# Nanobody substitutions against Regulator of ribonuclease activity B

The target is Regulator of ribonuclease activity B from Thorsellia.

Target sequence: MASTYPALTEEQIEYYEQIKIETRDIIKNLLDDGSLPDALYLIEHHFASDDFEQLENLAVEAFKLDFEVTDAEELEDENGEVFFACDVVCEMNLVAEKIDEQVELMIKLAGKFNCEYDGWGTYFEDGSDEDDGVIFDDE

Starting nanobody, numbered sequentially along the chain: QVQLVESGGGLVQPGGRLRLSCAASGFRYYINVIQWYRQSPGTERELVAAIELYEGSTDYGDSVKGRFTISRDNAKTTVYLEMNSLKPEDTATYYCSAGRGTRFYWGRGTQVTVSS

All structures, and every gain or loss in binding described here, are computed rather than measured.

## 1. Tyr29Trp and Arg100Lys

Tyr29Trp in CDR1 and Arg100Lys in CDR3 weaken the modelled interaction relative to the starting design, which remains the baseline. The larger ring and shorter basic side chain cannot be judged from contacts, since neither design docks reliably.

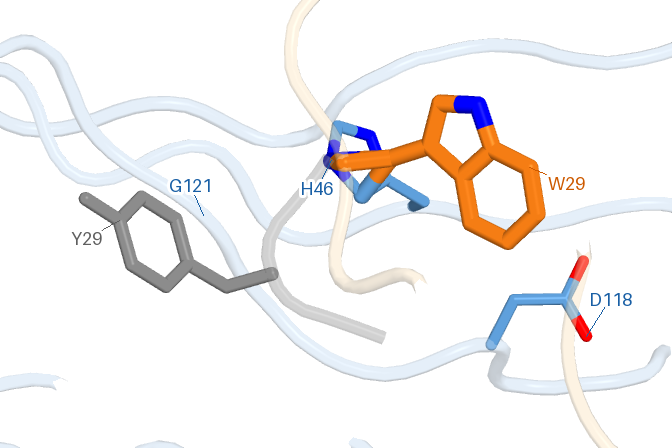
Tyr29Trp near target His46, Asp118 and Gly121, with the old binder laid onto the new pose (old side chain gray, new orange, target residues blue). Throughout, dashed lines are the polar contacts of just the one model drawn; only those that persist from model to model count as bonds in the text.

## 2. Gly26Leu and Tyr29Trp

With Gly26Leu and Tyr29Trp, the modelled interaction again gets weaker. Both add hydrophobic bulk to CDR1, but the binder's placement stays uncertain and the cause is unresolved.

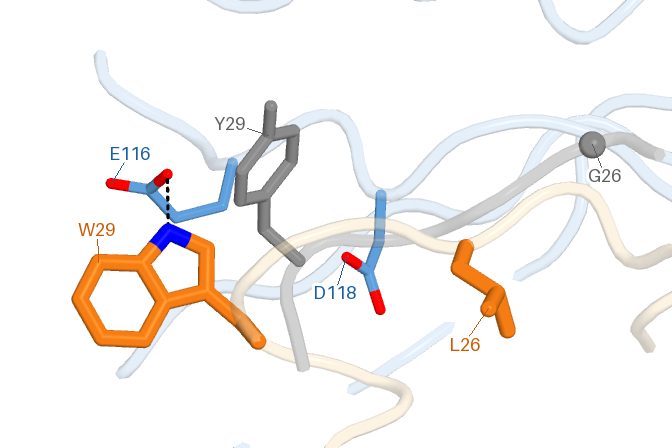
Gly26Leu and Tyr29Trp with target Glu116 and Asp118, the old binder laid onto the new pose.

## 3. Asn32Arg and Thr102Arg

Asn32Arg in CDR1 and Thr102Arg in CDR3 make the modelled interaction much stronger, and this candidate becomes the baseline. A well-defined complex now emerges. Arg32 forms salt bridges with Glu22 and Asp25 on a target helix. Arg102 pairs with target Asp50 and Glu116, lies against Ala48 and Phe83, and hydrogen-bonds through its backbone to Asp118. Long, positive side chains plausibly suit these acidic patches better than the short, neutral originals.

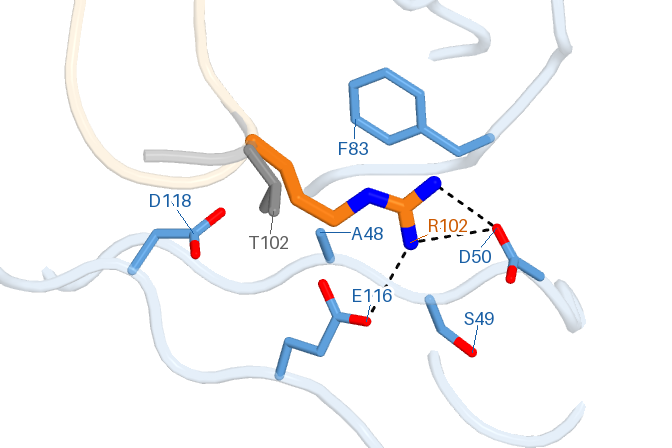
Thr102Arg among target Ala48, Ser49, Asp50, Phe83, Glu116 and Asp118.

## 4. Arg32Asn and Arg102Gly

The modelled interaction weakens sharply with Arg32Asn and Arg102Gly. Neither replacement can form the arginines' salt bridges, and the binder no longer finds a dependable position, suggesting that at least one of these charges anchors it.

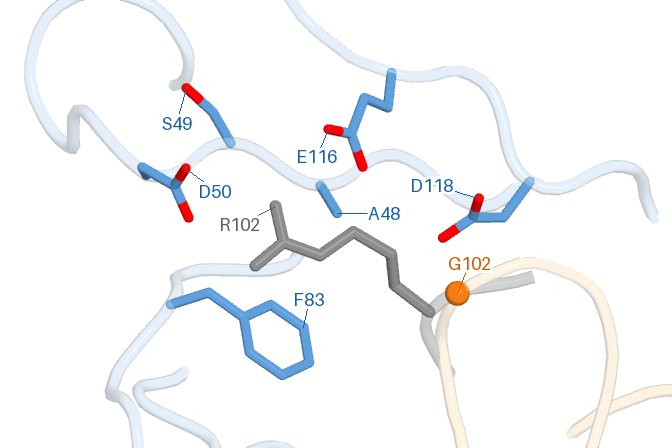
Arg102Gly laid onto the earlier pose, near target Asp50, Phe83 and Glu116.

## 5. Tyr30Trp and Arg32Asn

Two CDR1 substitutions, Tyr30Trp and Arg32Asn, give a weaker modelled interaction. Trp30 keeps the tyrosine's contacts with target His46 and Gly121 but loses Trp120, while Asn32 only grazes target Glu22 and forms no salt bridge. The complex stays defined, unlike in candidate 4, hinting that Arg102 is the more important arginine.

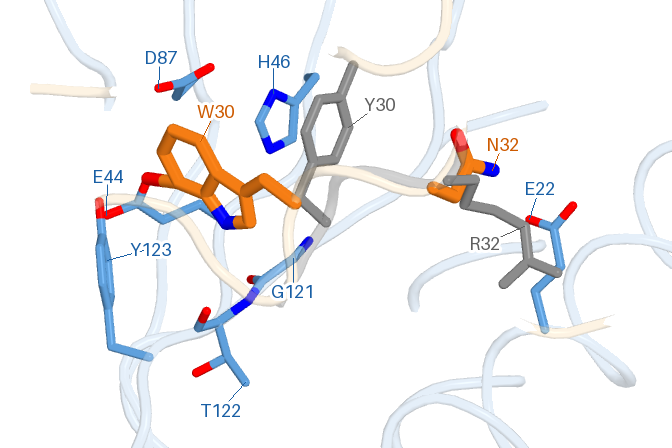
Tyr30Trp and Arg32Asn with target Glu22, His46 and Gly121.

## 6. Arg28Thr and Arg102Met

Arg28Thr in CDR1, combined with Arg102Met, leaves the modelled interaction much weaker. Thr28 gives up a salt bridge to target Glu44 and contacts with Tyr123. Met102 preserves the arginine's packing and backbone hydrogen bond, but neither salt bridge, and the binder shifts. Similar length appears not to compensate for charge, although either substitution could be responsible.

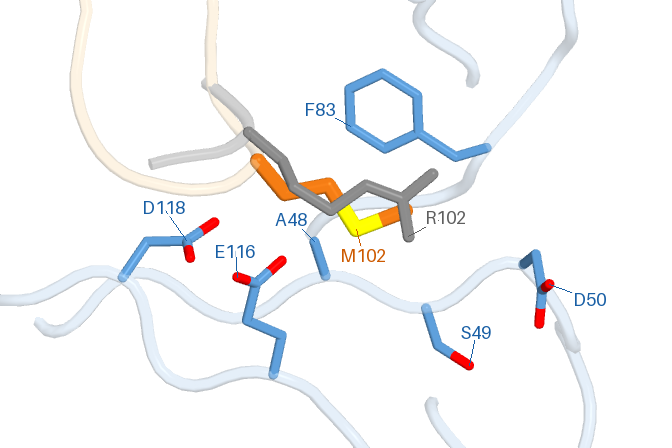
Arg102Met near target Ala48, Asp50, Phe83 and Glu116.

## 7. Tyr54Asn and Arg103Pro

A large drop in modelled interaction strength follows Tyr54Asn in CDR2 and Arg103Pro in CDR3. In the baseline, Tyr54 rests on target Asp25 and Asn29, while Arg103 lies against target His46 and pairs with Asp87. The candidate has no reliable placement, perhaps because it loses a ring and a charge while proline constrains the loop.

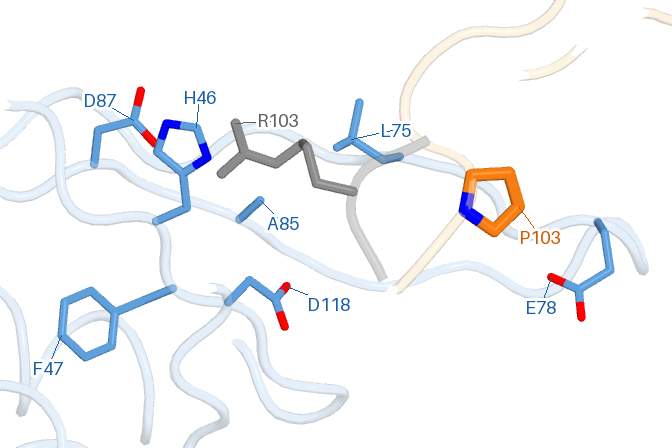
Arg103Pro laid onto the earlier pose, near target His46 and Asp87.

## 8. Arg32Asp and Arg102Ser

Arg32Asp with Arg102Ser greatly weakens the modelled interaction. Both arginines' salt bridges are forfeited, and docking becomes uncertain. Aspartate would also be expected to repel target Glu22 and Asp25.

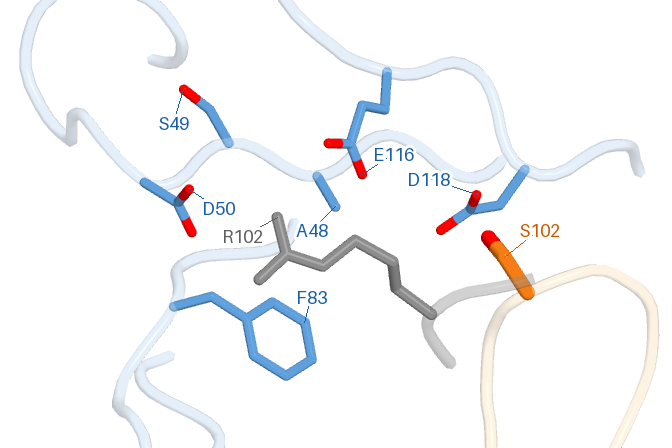
Arg102Ser laid onto the earlier pose, near target Asp50 and Glu116.

## 9. Arg28Phe and Glu52Asp

The modelled interaction gets stronger with Arg28Phe in CDR1 and Glu52Asp in CDR2, and both enter the baseline. Position 28 trades target Glu44 and Tyr123 for packing against Asn29, Leu30, Asp33 and Phe124, plus a main-chain hydrogen bond with Thr122. The binder shifts: its Tyr29 leaves the target helix, its Gly26 bonds to the backbone of target Phe124, and its Phe27 meets target His46 and Gly121.

An aromatic ring plausibly suits the partly hydrophobic site around target Leu30 and Phe124. Position 52 makes no lasting contact before or after, though an indirect contribution remains possible.

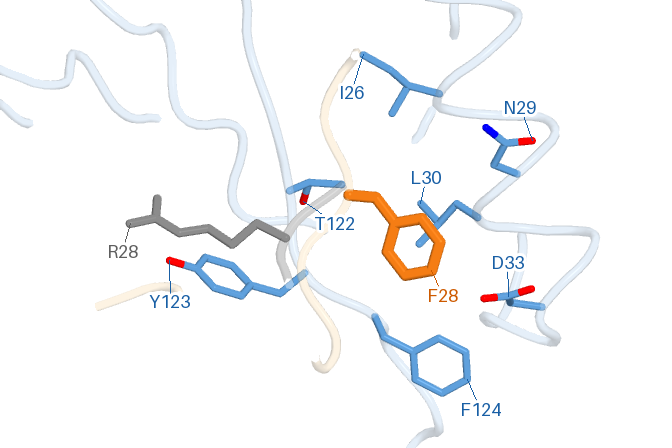
Arg28Phe among target Asn29, Leu30, Asp33, Thr122 and Phe124.

## 10. Gly26Asp and Arg103Ser

Introducing Gly26Asp and Arg103Ser weakens the modelled interaction. Asp26 retains the backbone bond to target Phe124, but brings negative charge toward an acidic protein. Ser103 hydrogen-bonds to target Asp118 in place of the arginine's His46 contact and Asp87 salt bridge, apparently a poor exchange. Binder Phe27, Tyr30 and Arg100 also lose some packing.

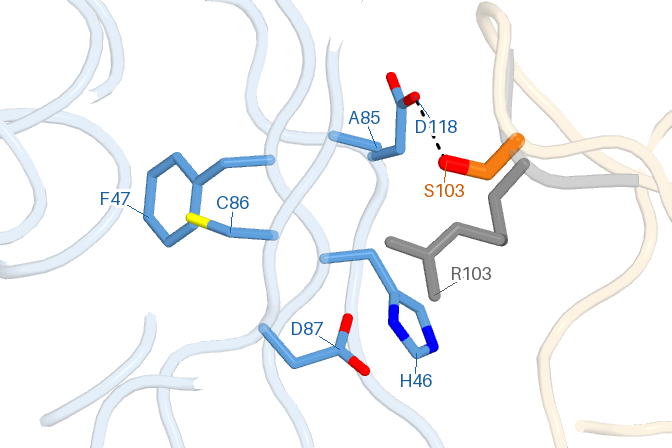
Arg103Ser near target His46, Asp87 and Asp118.

## 11. Arg102Gly and Tyr105Trp

Within CDR3, Arg102Gly and Tyr105Trp make the modelled interaction far weaker. No trustworthy arrangement remains. Because Tyr105 only brushes target His46 in the baseline, removal of the well-connected Arg102 side chain is the likelier cause.

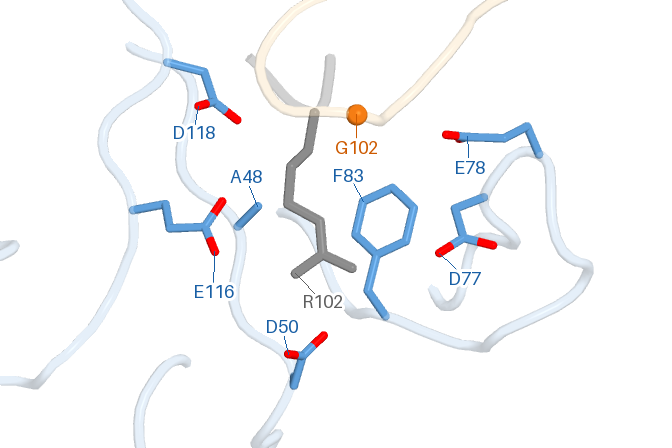
Arg102Gly laid onto the earlier pose, near target Asp50, Phe83 and Glu116.

## 12. Arg102Val and Tyr105Phe

The modelled interaction is also much weaker with Arg102Val and Tyr105Phe. Short, nonpolar Val102 keeps only the contact with target Phe83, and Phe105 stays as marginal as the tyrosine. The binder shifts, and its Arg103 loses contact with target His46. Hydrophobic contact alone seems insufficient at position 102.

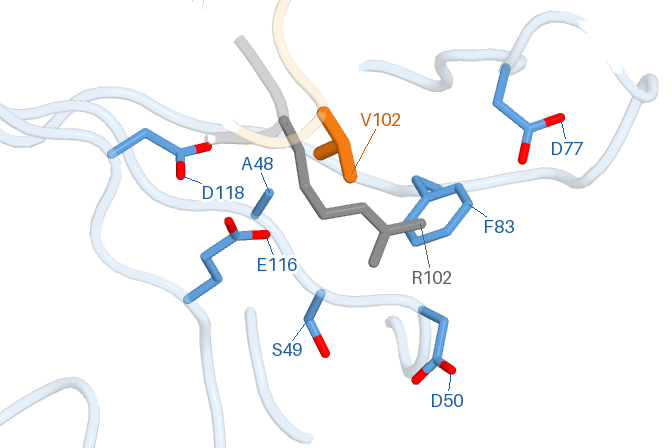
Arg102Val near target Asp50, Phe83 and Glu116.

## 13. Ile34Met and Arg102Ser

Pairing Ile34Met in CDR1 with Arg102Ser substantially weakens the modelled interaction. Neither residue at position 34 consistently touches the target. Ser102 hydrogen-bonds to target Glu116 and Asp118, but the arginine's salt bridges and packing disappear, as does binder Gly26's backbone bond. A small polar group appears to be a poor substitute here too.

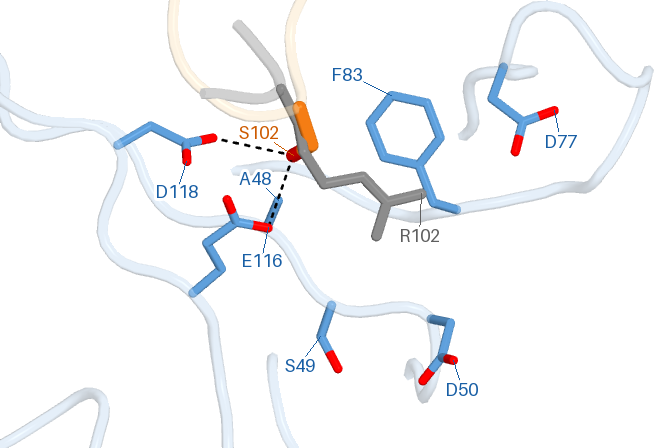
Arg102Ser near target Asp50, Glu116 and Asp118.

## 14. Phe27Tyr and Arg103Ile

Phe27Tyr in CDR1 and Arg103Ile yield a weaker modelled interaction. Tyr27 keeps the ring's packing along target Gly121 to Tyr123 and adds hydrogen bonds to Glu44 and His46. Binder Tyr29 also gains contacts with target His46, Asp118 and Trp120. Ile103, however, rests on target Asp118 and loses the His46 contact and Asp87 salt bridge, which may outweigh those gains.

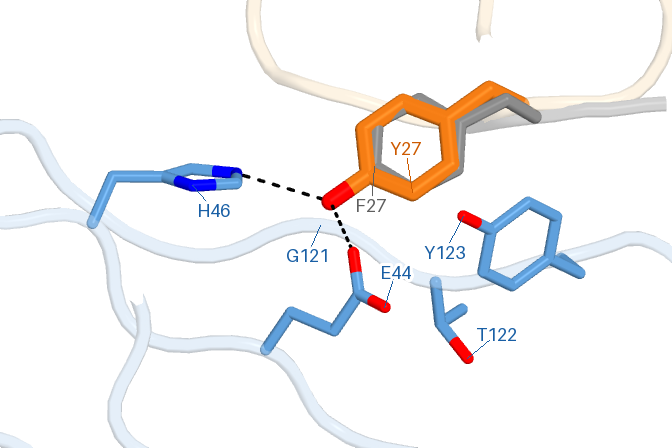
Phe27Tyr with target Glu44, His46, Gly121, Thr122 and Tyr123.

## 15. Ile31Phe and Phe104Tyr

Ile31Phe in CDR1 and Phe104Tyr in CDR3 strengthen the modelled interaction, and both are carried into the baseline. Tyr104 lies against target Glu78 and hydrogen-bonds to it, presumably through the added hydroxyl, whereas phenylalanine had no stable contact. Position 31 remains without a persistent partner, and the two effects are not separated.

Binder Tyr29 gains the same contacts as in candidate 14, while Arg100 loses packing against target Tyr15 and Glu22. Binder Arg102 leaves target Ala48 and now pairs with Asp50 and Asp77.

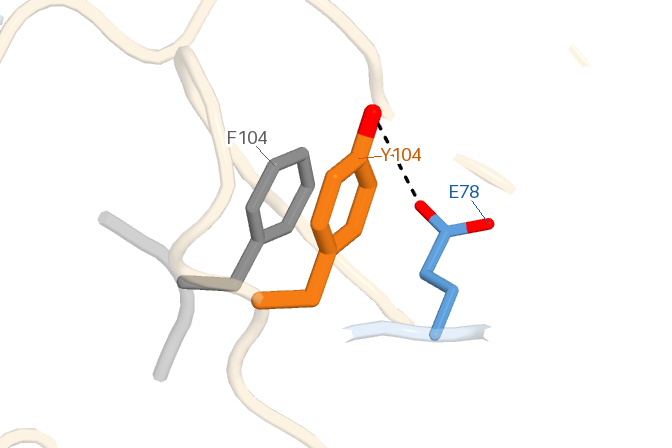
Phe104Tyr beside target Glu78.

## 16. Phe28Arg and Arg102Ser

With Phe28Arg and Arg102Ser, the modelled interaction becomes far weaker. The candidate removes both the ring beside target Leu30 and Phe124 and the charge that pairs with Asp50 and Asp77, and it fails to dock convincingly. Positive charge in CDR1 does not appear to make up for its loss in CDR3.

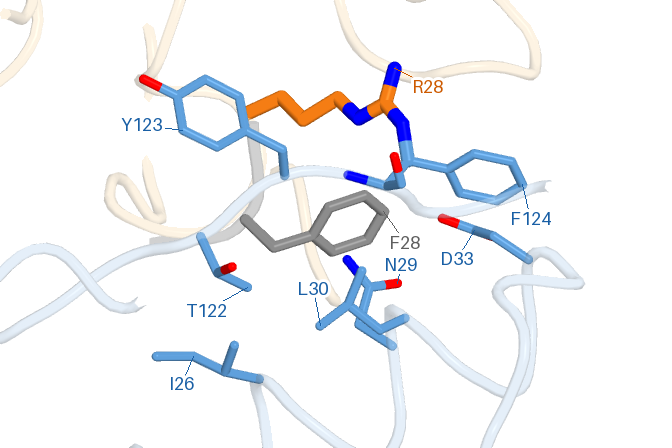
Phe28Arg near target Asn29, Leu30, Asp33 and Phe124.

## 17. Gly26Ala and Arg102Gln

Gly26Ala and Arg102Gln weaken the modelled interaction considerably. The binder adopts a different pose, in which Ala26 skims target Tyr123 and the backbone bond to Phe124 is gone. Gln102 contacts target Glu116 and bonds through its backbone to Asp118, but forms no salt bridge. Even a long polar side chain seems inadequate without the charge.

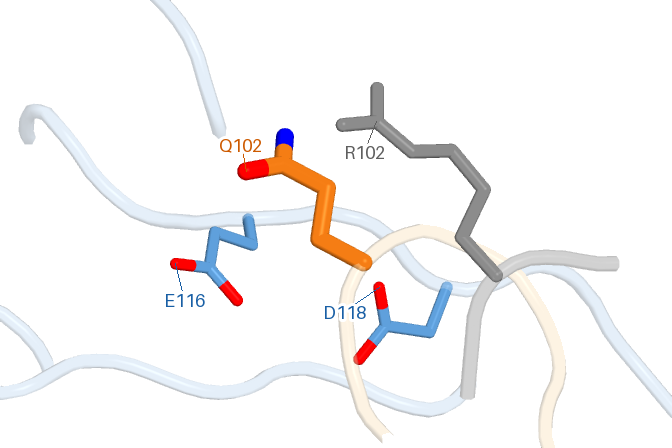
Arg102Gln with target Glu116 and Asp118, the old binder laid onto the new pose.

## What the predictions favor

Candidate 15 is the best design, with a confidently predicted interface and a much stronger modelled interaction than the start. It carries Arg28Phe, Ile31Phe, Asn32Arg, Glu52Asp, Thr102Arg and Phe104Tyr.

Final sequence: QVQLVESGGGLVQPGGRLRLSCAASGFFYYFRVIQWYRQSPGTERELVAAIDLYEGSTDYGDSVKGRFTISRDNAKTTVYLEMNSLKPEDTATYYCSAGRGRRYYWGRGTQVTVSS

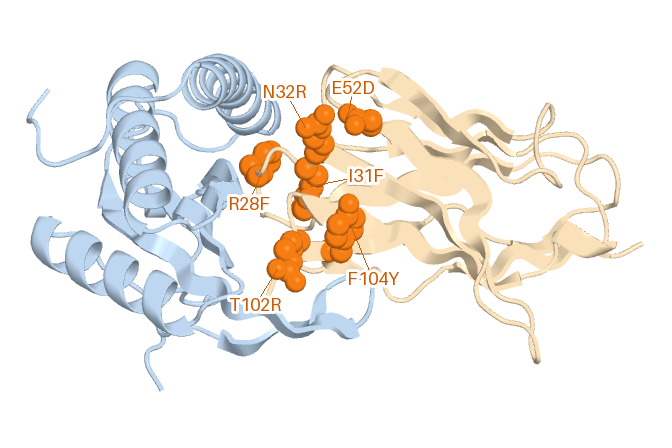
The whole final complex, with the target pale blue, the binder pale orange and side chains that differ from the start as orange spheres.

The predictions favor a basic CDR3 against the target's acidic residues. Binder Arg102 pairs with target Asp50 and Asp77, Arg103 with Asp87, and Arg100 with Glu22. Arg102 and Arg103 also lie against target Phe83, so both length and charge probably matter. Tyr104 offers a hydrogen-bond donor to target Glu78, and framework Lys76 adds a salt bridge to target Asp33.

In CDR1, the predictions favor aromatic side chains. Binder Phe27 and Tyr29 cover target His46 and the stretch from Trp120 to Tyr123, Phe28 sits by Leu30 and Phe124, and Tyr30 rests on the helix at Glu22, Asp25 and Ile26. Gly26 and Phe28 supply backbone hydrogen bonds, while Tyr54 in CDR2 meets target Gln18. Phe31, Arg32 and Asp52 make no steady contact in this complex, so their roles are less clear.

Because substitutions come in pairs, individual preferences remain inferences. The clearest change to avoid is loss of Arg102, since every replacement tried accompanies a much weaker modelled interaction. The predictions also disfavor neutral residues at binder position 103 and, more tentatively, replacing Gly26 or adding acidic side chains to CDR1.